The target was an Rrf2 family transcriptional regulator from Ferruginibacter sp. Its binding site was a mostly helical surface with adjoining loops, where hydrophobic side chains lay among charged ones. The binder was a nanobody (VHH). All structures were models, and computation, not measurement, decided whether an edit strengthened binding, weakened it or left it alone.

Target sequence: MISKACQYAIRAVIFLASKADDKIKLNVKQIAKEIDAPEAFTAKTLQLLNKHKIITSLKGPYGGFFIEDYQMDTPIIDIVNAIDGLQIFTACGLGLKQCFAAHPCAFHDIYTVLRNSLQKAFEKTTIRKLAKKIENGTHFLSGIQTKKK

Starting nanobody: QVQLVESGGGSVQAGGSLRLSCAASGKTNTIRAMGWFRQAPGKEREGVAALRVLTGETYYADSVKGRFTVSLDNAKNTVYLQMNSLKPEDTALYYCAASRIYPDDELSPSEYDYWGQGTQVTVSA

Structure prediction before any mutation:
């Protein structure tokens, strides 16, 4: 499965995308609050996303992080690559060290089908598509908060 | 917002080799797949070889497997097609193409957004 770091990265990107029409630039503190993550962790994540050109940063007192229109069409798999790499899409099934091409088991075949379907879903799903679903109020980036913080 | 310029075409005798180049410029970070396509007179445009930029995975038409090699130089934003053991039936106008999406069929022309002008390859018997 994708890492916690990658889950937070996707949530941060979609939050920024939801502000793209308003041309709002957001700082680390604002983004960290929205995704409910430590500021230092969020800063590292945003720098990595910027390095891969998934998001854009502007320095200075009126700067911040934002998503340009061309970046809105970025597939989610590109975020996964930037944070985790692609091992989730190439690894053999977890828990079977002897599951490889020369010695496949029944679980290997089933796992390969599911893994390929996940990869296709991440390739076809863009930042723009997910931001639209959040903006319409039909889907959510966060669960219902049950913790009295 | 991507421009593609092919080069390296020409005439060669059967059994010979050619190397095609395609330089990409503009917003090249949005390219997710690149490929080579060809069209002989009176025939439909067909996929020859392609690669996925993210993984480097390559795809070949059955007719060119073992003879052609597609490769990418990310530093130069340039894709190459090394064509060995050329046959007269390889004679065609060769196009470079790029896609902003990850194709379902990397050899399908319909999945590509940007196209070069083409470079002629002629193979004499």
């Amino acid at each position: 499965m994708i890492s916690k770091a990658c889950q937070y990265a996707i949530r941060a990107v979609i939050f920024l995308a939801s502000k793209a029409d308003d041309k709002i630039k957001l700082n680390v503190k604002q983004i960290a609050k929205e995704i409910d993550a430590p500021e230092a962790f969020t800063a590292k994540t945003l720098q990595l996303l910027n390095k891969h050109k998934i998001i854009t940063s502007l320095k200075g007192p009126y700067g911040g992080f934002f998503i340009e229109d061309y970046q809105m069409d970025t597939p989610i798999i590109d975020i996964v690559n930037a944070i985790d790499g692609l091992q989730i899409f190439t690894a053999c099934g977890l828990g079977l060290k002897q599951c490889f091409a020369a010695h496949p088991c029944a679980f290997h075949d089933i796992y390969t089908v599911l893994r390929n379907s996940l990869q296709k879903a991440f390739e076809k799903t863009t930042i723009r598509k997910l931001a639209k679903k959040i903006e319409n109020g039909t889907h959510f980036l966060s669960g219902i908060q049950t913790k009295k913080k | 917002q991507v421009q593609l310029v092919e080069s390296g075409g020409g005439s060669v005798q059967a059994g010979g080799s050619l190397r095609l180049s395609c330089a990409a410029s503009g917003k090249t970070n949005t390219i997710r797949a690149m490929g080579w396509f060809r069209q002989a007179p009176g025939k439909e445009r067909e996929g020859v070889a392609a690669l996925r930029v993210l993984t480097g995975e390559t795809y070949y038409a059955d007719s060119v497997k073992g003879r052609f090699t597609v490769s990418l130089d990310n530093a130069k934003n340039t894709v190459y097609l090394q064509m060995n053991s050329l046959k007269p039936e390889d004679t065609a106008l060769y196009y470079c193409a790029a896609s902003r999406i990850y194709p379902d069929d990397e050899l399908s022309p319909s999945e590509y957004d940007y196209w070069g002008q083409g470079t002629q390859v002629t193979v004499s018997a």

Numbering ran sequentially along each chain, without an antibody scheme. In the starting model, binder residues L54 and Y102 covered a patch around the target's P75, I77 and L86. Binder residues R32, R52 and D104 formed salt bridges with the target's D78, E123 and K124 respectively, while CDR1 rested against the target's K53 and Y70. Each variant was made from, and compared with, the best design so far, called the parent.

The first variant carried R32N in CDR1, where the arginine had lain against target P75 and paired with target D78. The edit was predicted to be very damaging. The nanobody could no longer be placed reliably, probably because a short, neutral asparagine offered neither the reach nor the charge for that salt bridge.

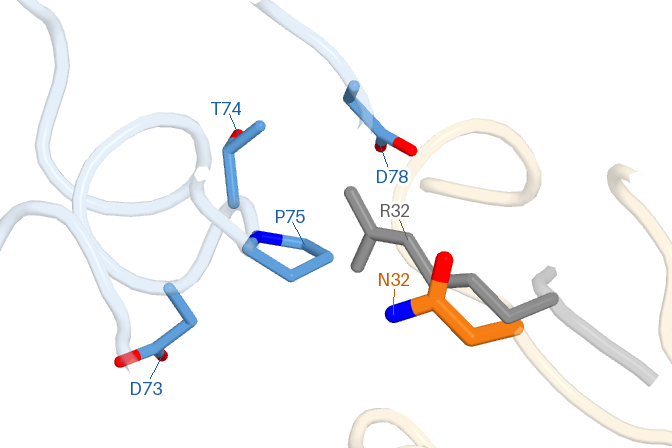
R32N beside target D73, T74, P75 and D78, with the old side chain gray, the new one orange and target residues blue. The close-ups each come from a single predicted structure, whose polar contacts are dashed; some don't hold up in repeat predictions, and the text doesn't count them.

K27Y, N29Q and R32Q changed CDR1 residues that had touched the target at Y70, at K53, and at P75 and D78 respectively. This variant was predicted to bind much more weakly, and its position on the target was uncertain. Losing the arginine's charge was again a plausible cause, although the other edits could have contributed.

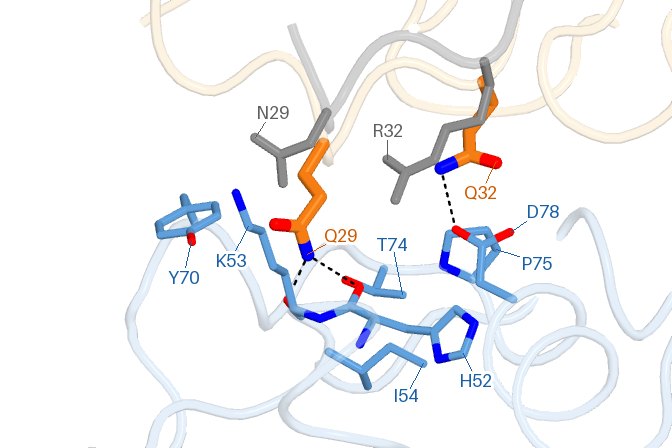
R32Q and N29Q with target H52, K53, I54, Y70, T74, P75 and D78.

Next, N29H in CDR1 was combined with R52K and G56R in CDR2. The asparagine had touched target K53, the arginine had paired with target E123, and the glycine had no lasting contact. Together the edits were predicted to be advantageous, and the variant became the parent. Binder H29 lay against both K53 and Y70 of the target. Binder K52 kept the salt bridge and also packed against target E123, despite approaching the like-charged target K120, while binder R56 found no steady partner.

Elsewhere, binder E57 gained a hydrogen bond to target Q119 while sitting near the acidic target E123, binder E106 paired with target K120, and binder Y102 lost its hydrogen bond to target D78. The histidine ring's broader packing and the new polar contacts may have helped, but no single edit could be credited.

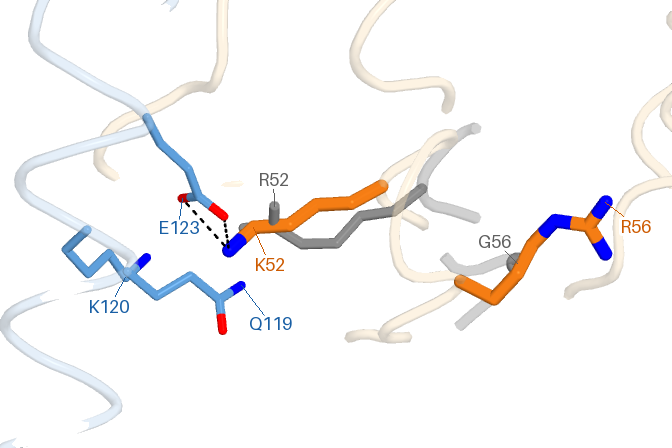
R52K and G56R with target Q119, K120 and E123.

In CDR3, Y102S was paired with D104H. The tyrosine had rested on target P75, I77 and E123 and shared a backbone hydrogen bond with target K124, the aspartate's salt bridge partner. The pair was predicted to be very harmful. No dependable complex emerged, perhaps because a large packing surface and a complementary charge had gone at once.

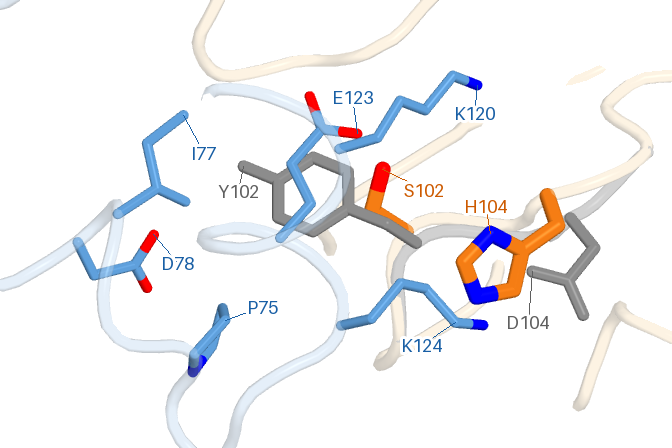
Y102S and D104H, laid onto the parent's pose, with target P75, I77, D78, K120, E123 and K124.

Y102A alone replaced the ring that lay across target P75, I77 and E123. Much weaker binding was predicted, with no convincing placement. The single edit showed that this side chain mattered in its own right, presumably because a methyl group could not cover the proline and isoleucine as the tyrosine had.

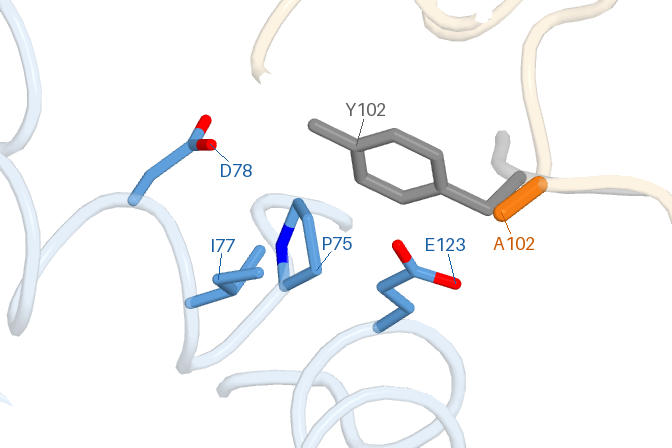
Y102A with target P75, I77, D78 and E123.

R32P and Y102L altered the binder residues that met at target P75, including the partner of target D78. The combination was predicted to be severely damaging and left the binding mode unresolved. Proline lacked the charge and may have distorted CDR1, while leucine, though hydrophobic, lacked the tyrosine's flat face.

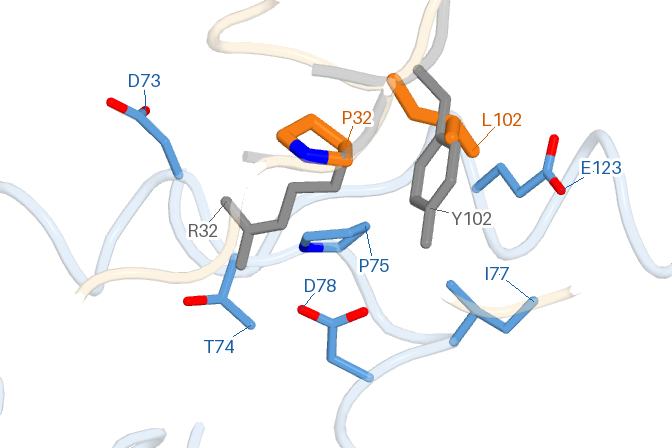
Y102L and R32P, superposed on the parent's pose, with target D73, T74, P75, I77, D78 and E123.

A33V changed a CDR1 residue that made no sustained contact with the target. It was predicted to be helpful and was carried forward. The valine made no such contact either, and the model lost both the packing of binder K52 against target E123 and the salt bridge from binder E106 to target K120. The contacts therefore did not explain the gain. One possibility was that the larger side chain steadied the loop next to binder R32.

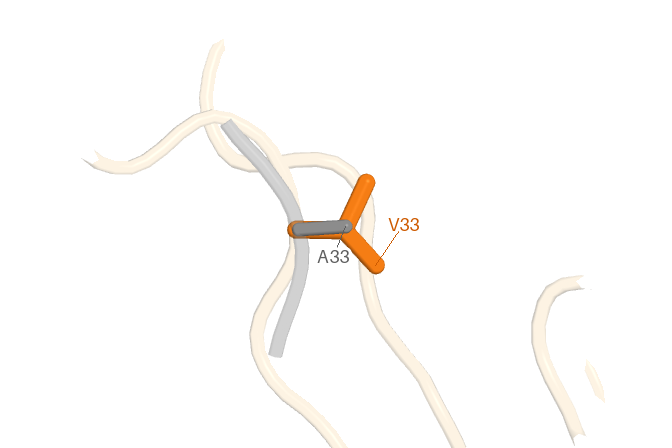
A33V, with no target residue near enough to be drawn.

E57S replaced the CDR2 glutamate that hydrogen-bonded to target Q119 and lay near the like charge of target E123. This variant was predicted to bind more weakly. The serine did not engage the target consistently, suggesting that the hydrogen bond was worth more than any relief from repulsion.

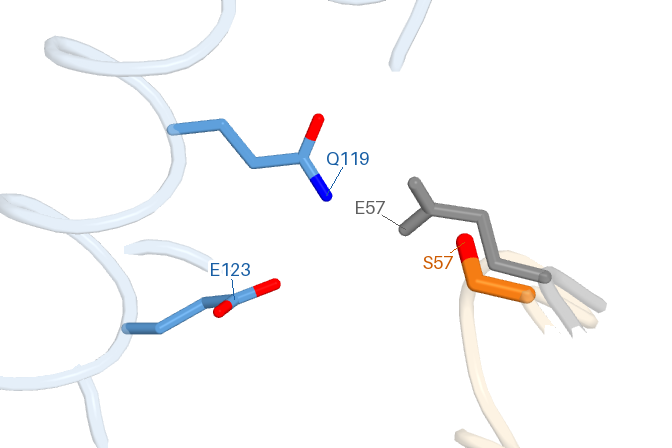
E57S with target Q119 and E123.

L54G, Y102T and D104I came together. On the target, the leucine had nestled against I77, N81 and L86, the tyrosine had covered P75, I77 and E123, and the aspartate had paired with K124. The set was predicted to be highly harmful. It gave no trustworthy pose, probably because much of the hydrophobic cover disappeared along with a salt bridge.

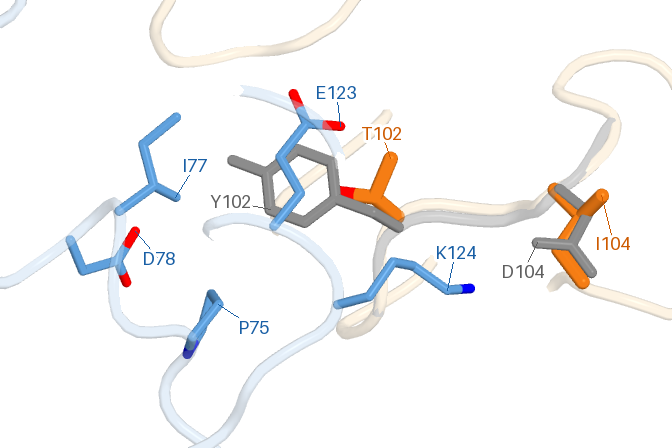
Y102T and D104I, laid onto the parent's pose, with target P75, I77, D78, E123 and K124.

Another variant combined R56G and E57S in CDR2 with S108A in CDR3. Of the old residues, only the glutamate had a steady interaction, bonding to target Q119 close to target E123. These edits were predicted to be damaging. None of the new residues held a target contact, although binder K52 packed against target E123 again. The result resembled that of E57S alone, so it revealed little about the other two edits.

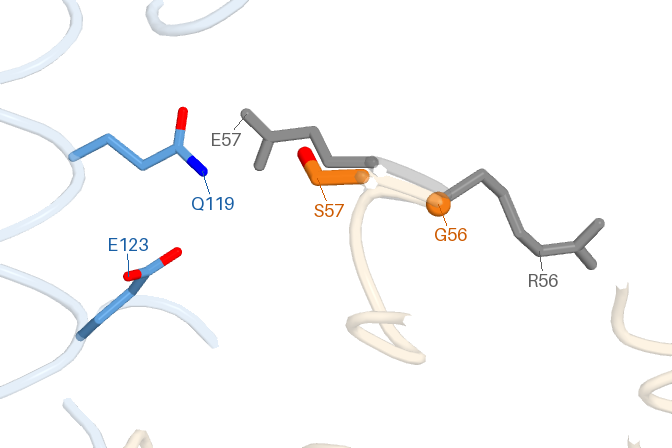
E57S and R56G with target Q119 and E123.

R32Y, Y102G and D104S replaced the partners of target D78 and K124, as well as the ring over target P75 and I77. The nanobody was predicted to bind far more weakly and could not be positioned with confidence. A tyrosine at binder position 32 apparently could not make up for the lost charges and the missing CDR3 ring.

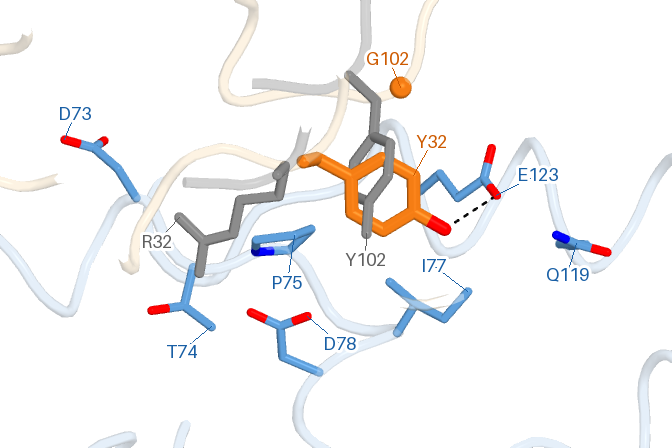
R32Y and Y102G with target D73, T74, P75, I77, D78, Q119 and E123.

L54F, P103A and D104V changed the leucine on target I77, N81 and L86, a proline that only grazed target K124, and the aspartate paired with that lysine. They were predicted to be strongly damaging, and no clear interface was found. Phenylalanine may have fitted the leucine's place poorly, but a looser CDR3 or the lost salt bridge could equally have been responsible.

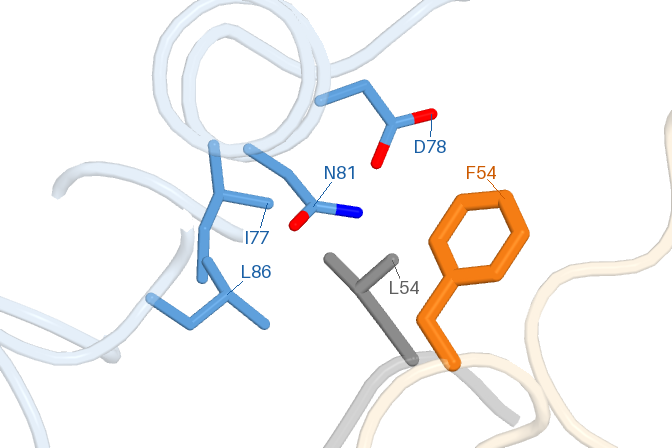
L54F with target I77, D78, N81 and L86.

H29P replaced the CDR1 histidine, which in this parent touched target K53 and Y70 and hydrogen-bonded to the latter. The edit was predicted to be harmful. Proline made no lasting contact, and the neighbouring binder T30 also came away from target Y70. With no hydrogen bond donor and a constrained backbone, proline probably loosened this edge of the interface.

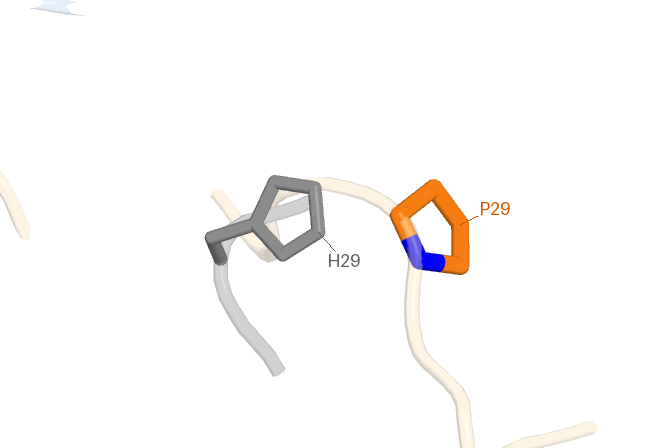
H29P, with the old binder laid onto the new pose and no target residue near enough to be drawn.

Y102T, on its own, exchanged the tyrosine on target P75, I77 and E123 for threonine. Binding was predicted to be far weaker, and the modelled placement was unreliable. A hydroxyl on a short, branched side chain seemed no substitute for the ring's reach and surface.

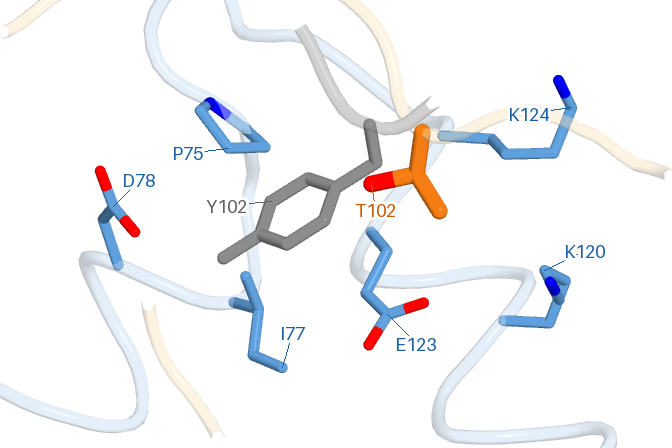
Y102T with target P75, I77, D78, K120, E123 and K124.

E57D shortened the acid that bonded to target Q119, and S99A accompanied it at a CDR3 position with no regular target contact. This variant was predicted to bind more tightly and became the parent. Binder D57 kept the hydrogen bond and remained near target E123. Binder K52 regained its packing on that glutamate, and binder R100 formed a new salt bridge with target D73. The alanine may have helped orient the adjacent arginine, or the shorter acid may have fitted better, but neither edit was tried alone.

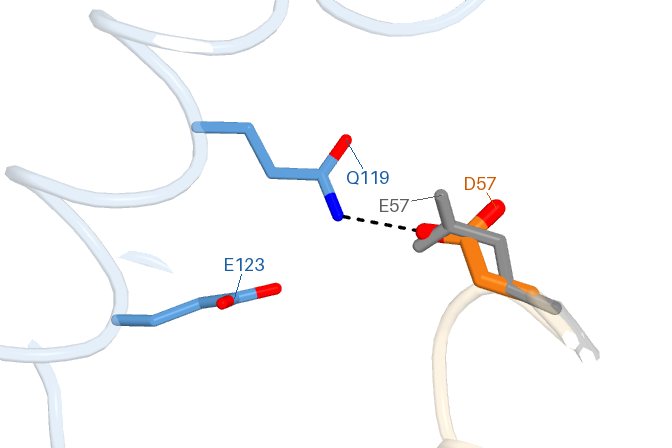
E57D with target Q119 and E123.

L54W and D104Q replaced the leucine against target I77, N81 and L86 and the aspartate opposite target K124. The pair was predicted to be very damaging, with no credible bound arrangement. Tryptophan may have been too bulky for the patch, and glutamine could not supply a negative charge.

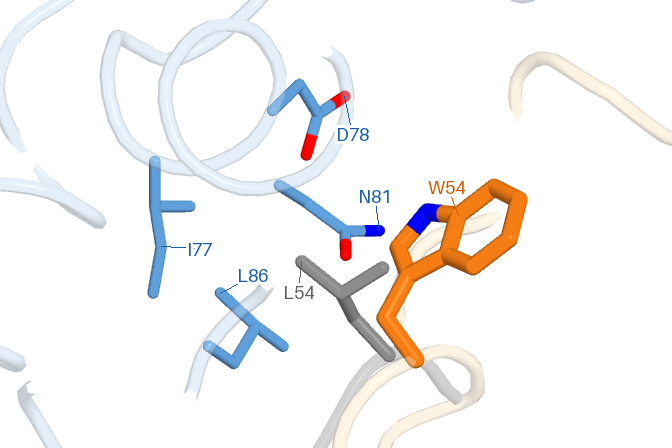
L54W with target I77, D78, N81 and L86.

L54M and Y102F changed the residues that shared target I77, the leucine also touching target N81 and L86 and the tyrosine target P75 and E123. The variant was predicted to bind much more weakly. Yet phenylalanine kept the tyrosine's contacts, including the backbone hydrogen bond with target K124, and methionine kept the leucine's while adding target D78. The contacts did not account for the loss. Methionine's flexibility and the missing hydroxyl were both possible causes.

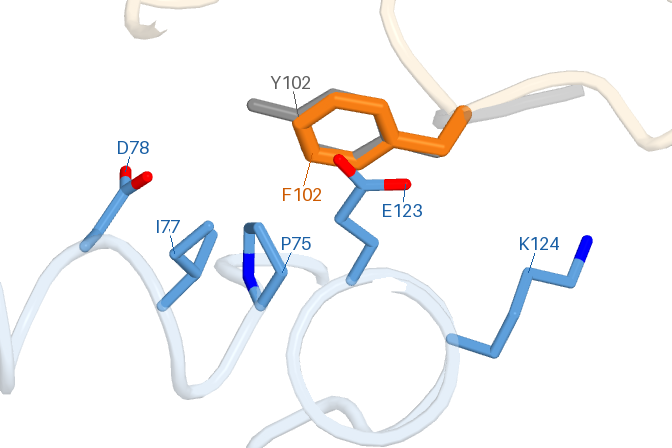
Y102F with target P75, I77, D78, E123 and K124.

The best design overall was the parent that arose from E57D and S99A, which also carried N29H, A33V, R52K and G56R. It was predicted to bind far more tightly than the starting nanobody. Its interface was modelled with confidence, and in that model the salt bridge between binder E106 and target K120 was present again.

Final nanobody: QVQLVESGGGSVQAGGSLRLSCAASGKTHTIRVMGWFRQAPGKEREGVAALKVLTRDTYYADSVKGRFTVSLDNAKNTVYLQMNSLKPEDTALYYCAAARIYPDDELSPSEYDYWGQGTQVTVSA

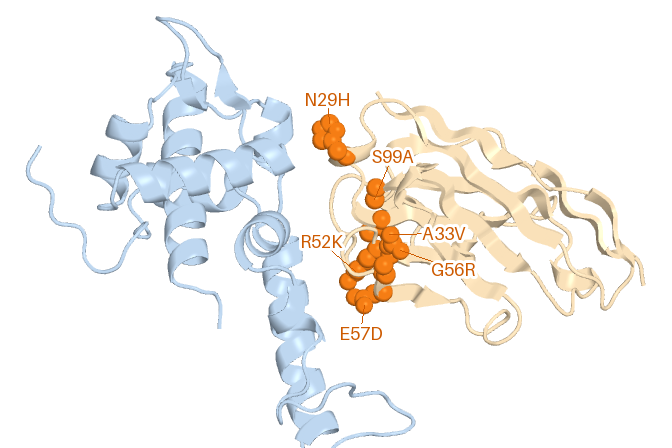
The whole final complex, with the target pale blue, the binder pale orange and side chains that differ from the start as orange spheres.

Against this target, the predictions favored a binder with tyrosine at 102 over target P75 and I77, leucine at 54 against target I77, N81 and L86, and arginine at 32 reaching target D78. Single edits supported the tyrosine and arginine, whereas the leucine was only ever changed in combination. Around that centre, the favored design matched the target's charges, pairing binder K52, R100, D104 and E106 with target E123, D73, K124 and K120 respectively, though none of these pairs was tested in isolation. At the edges, the predictions preferred histidine at binder position 29 beside target K53 and Y70, and an acid at 57 able to hydrogen-bond to target Q119. They also preferred valine to alanine at 33, without any steady target contact.

The binder changes they disfavored were small side chains at 102, neutral ones at 32, proline at 29 and serine at 57. Every combination that replaced binder L54 or D104 was also predicted to bind much more weakly, even the conservative pairing of L54M with Y102F.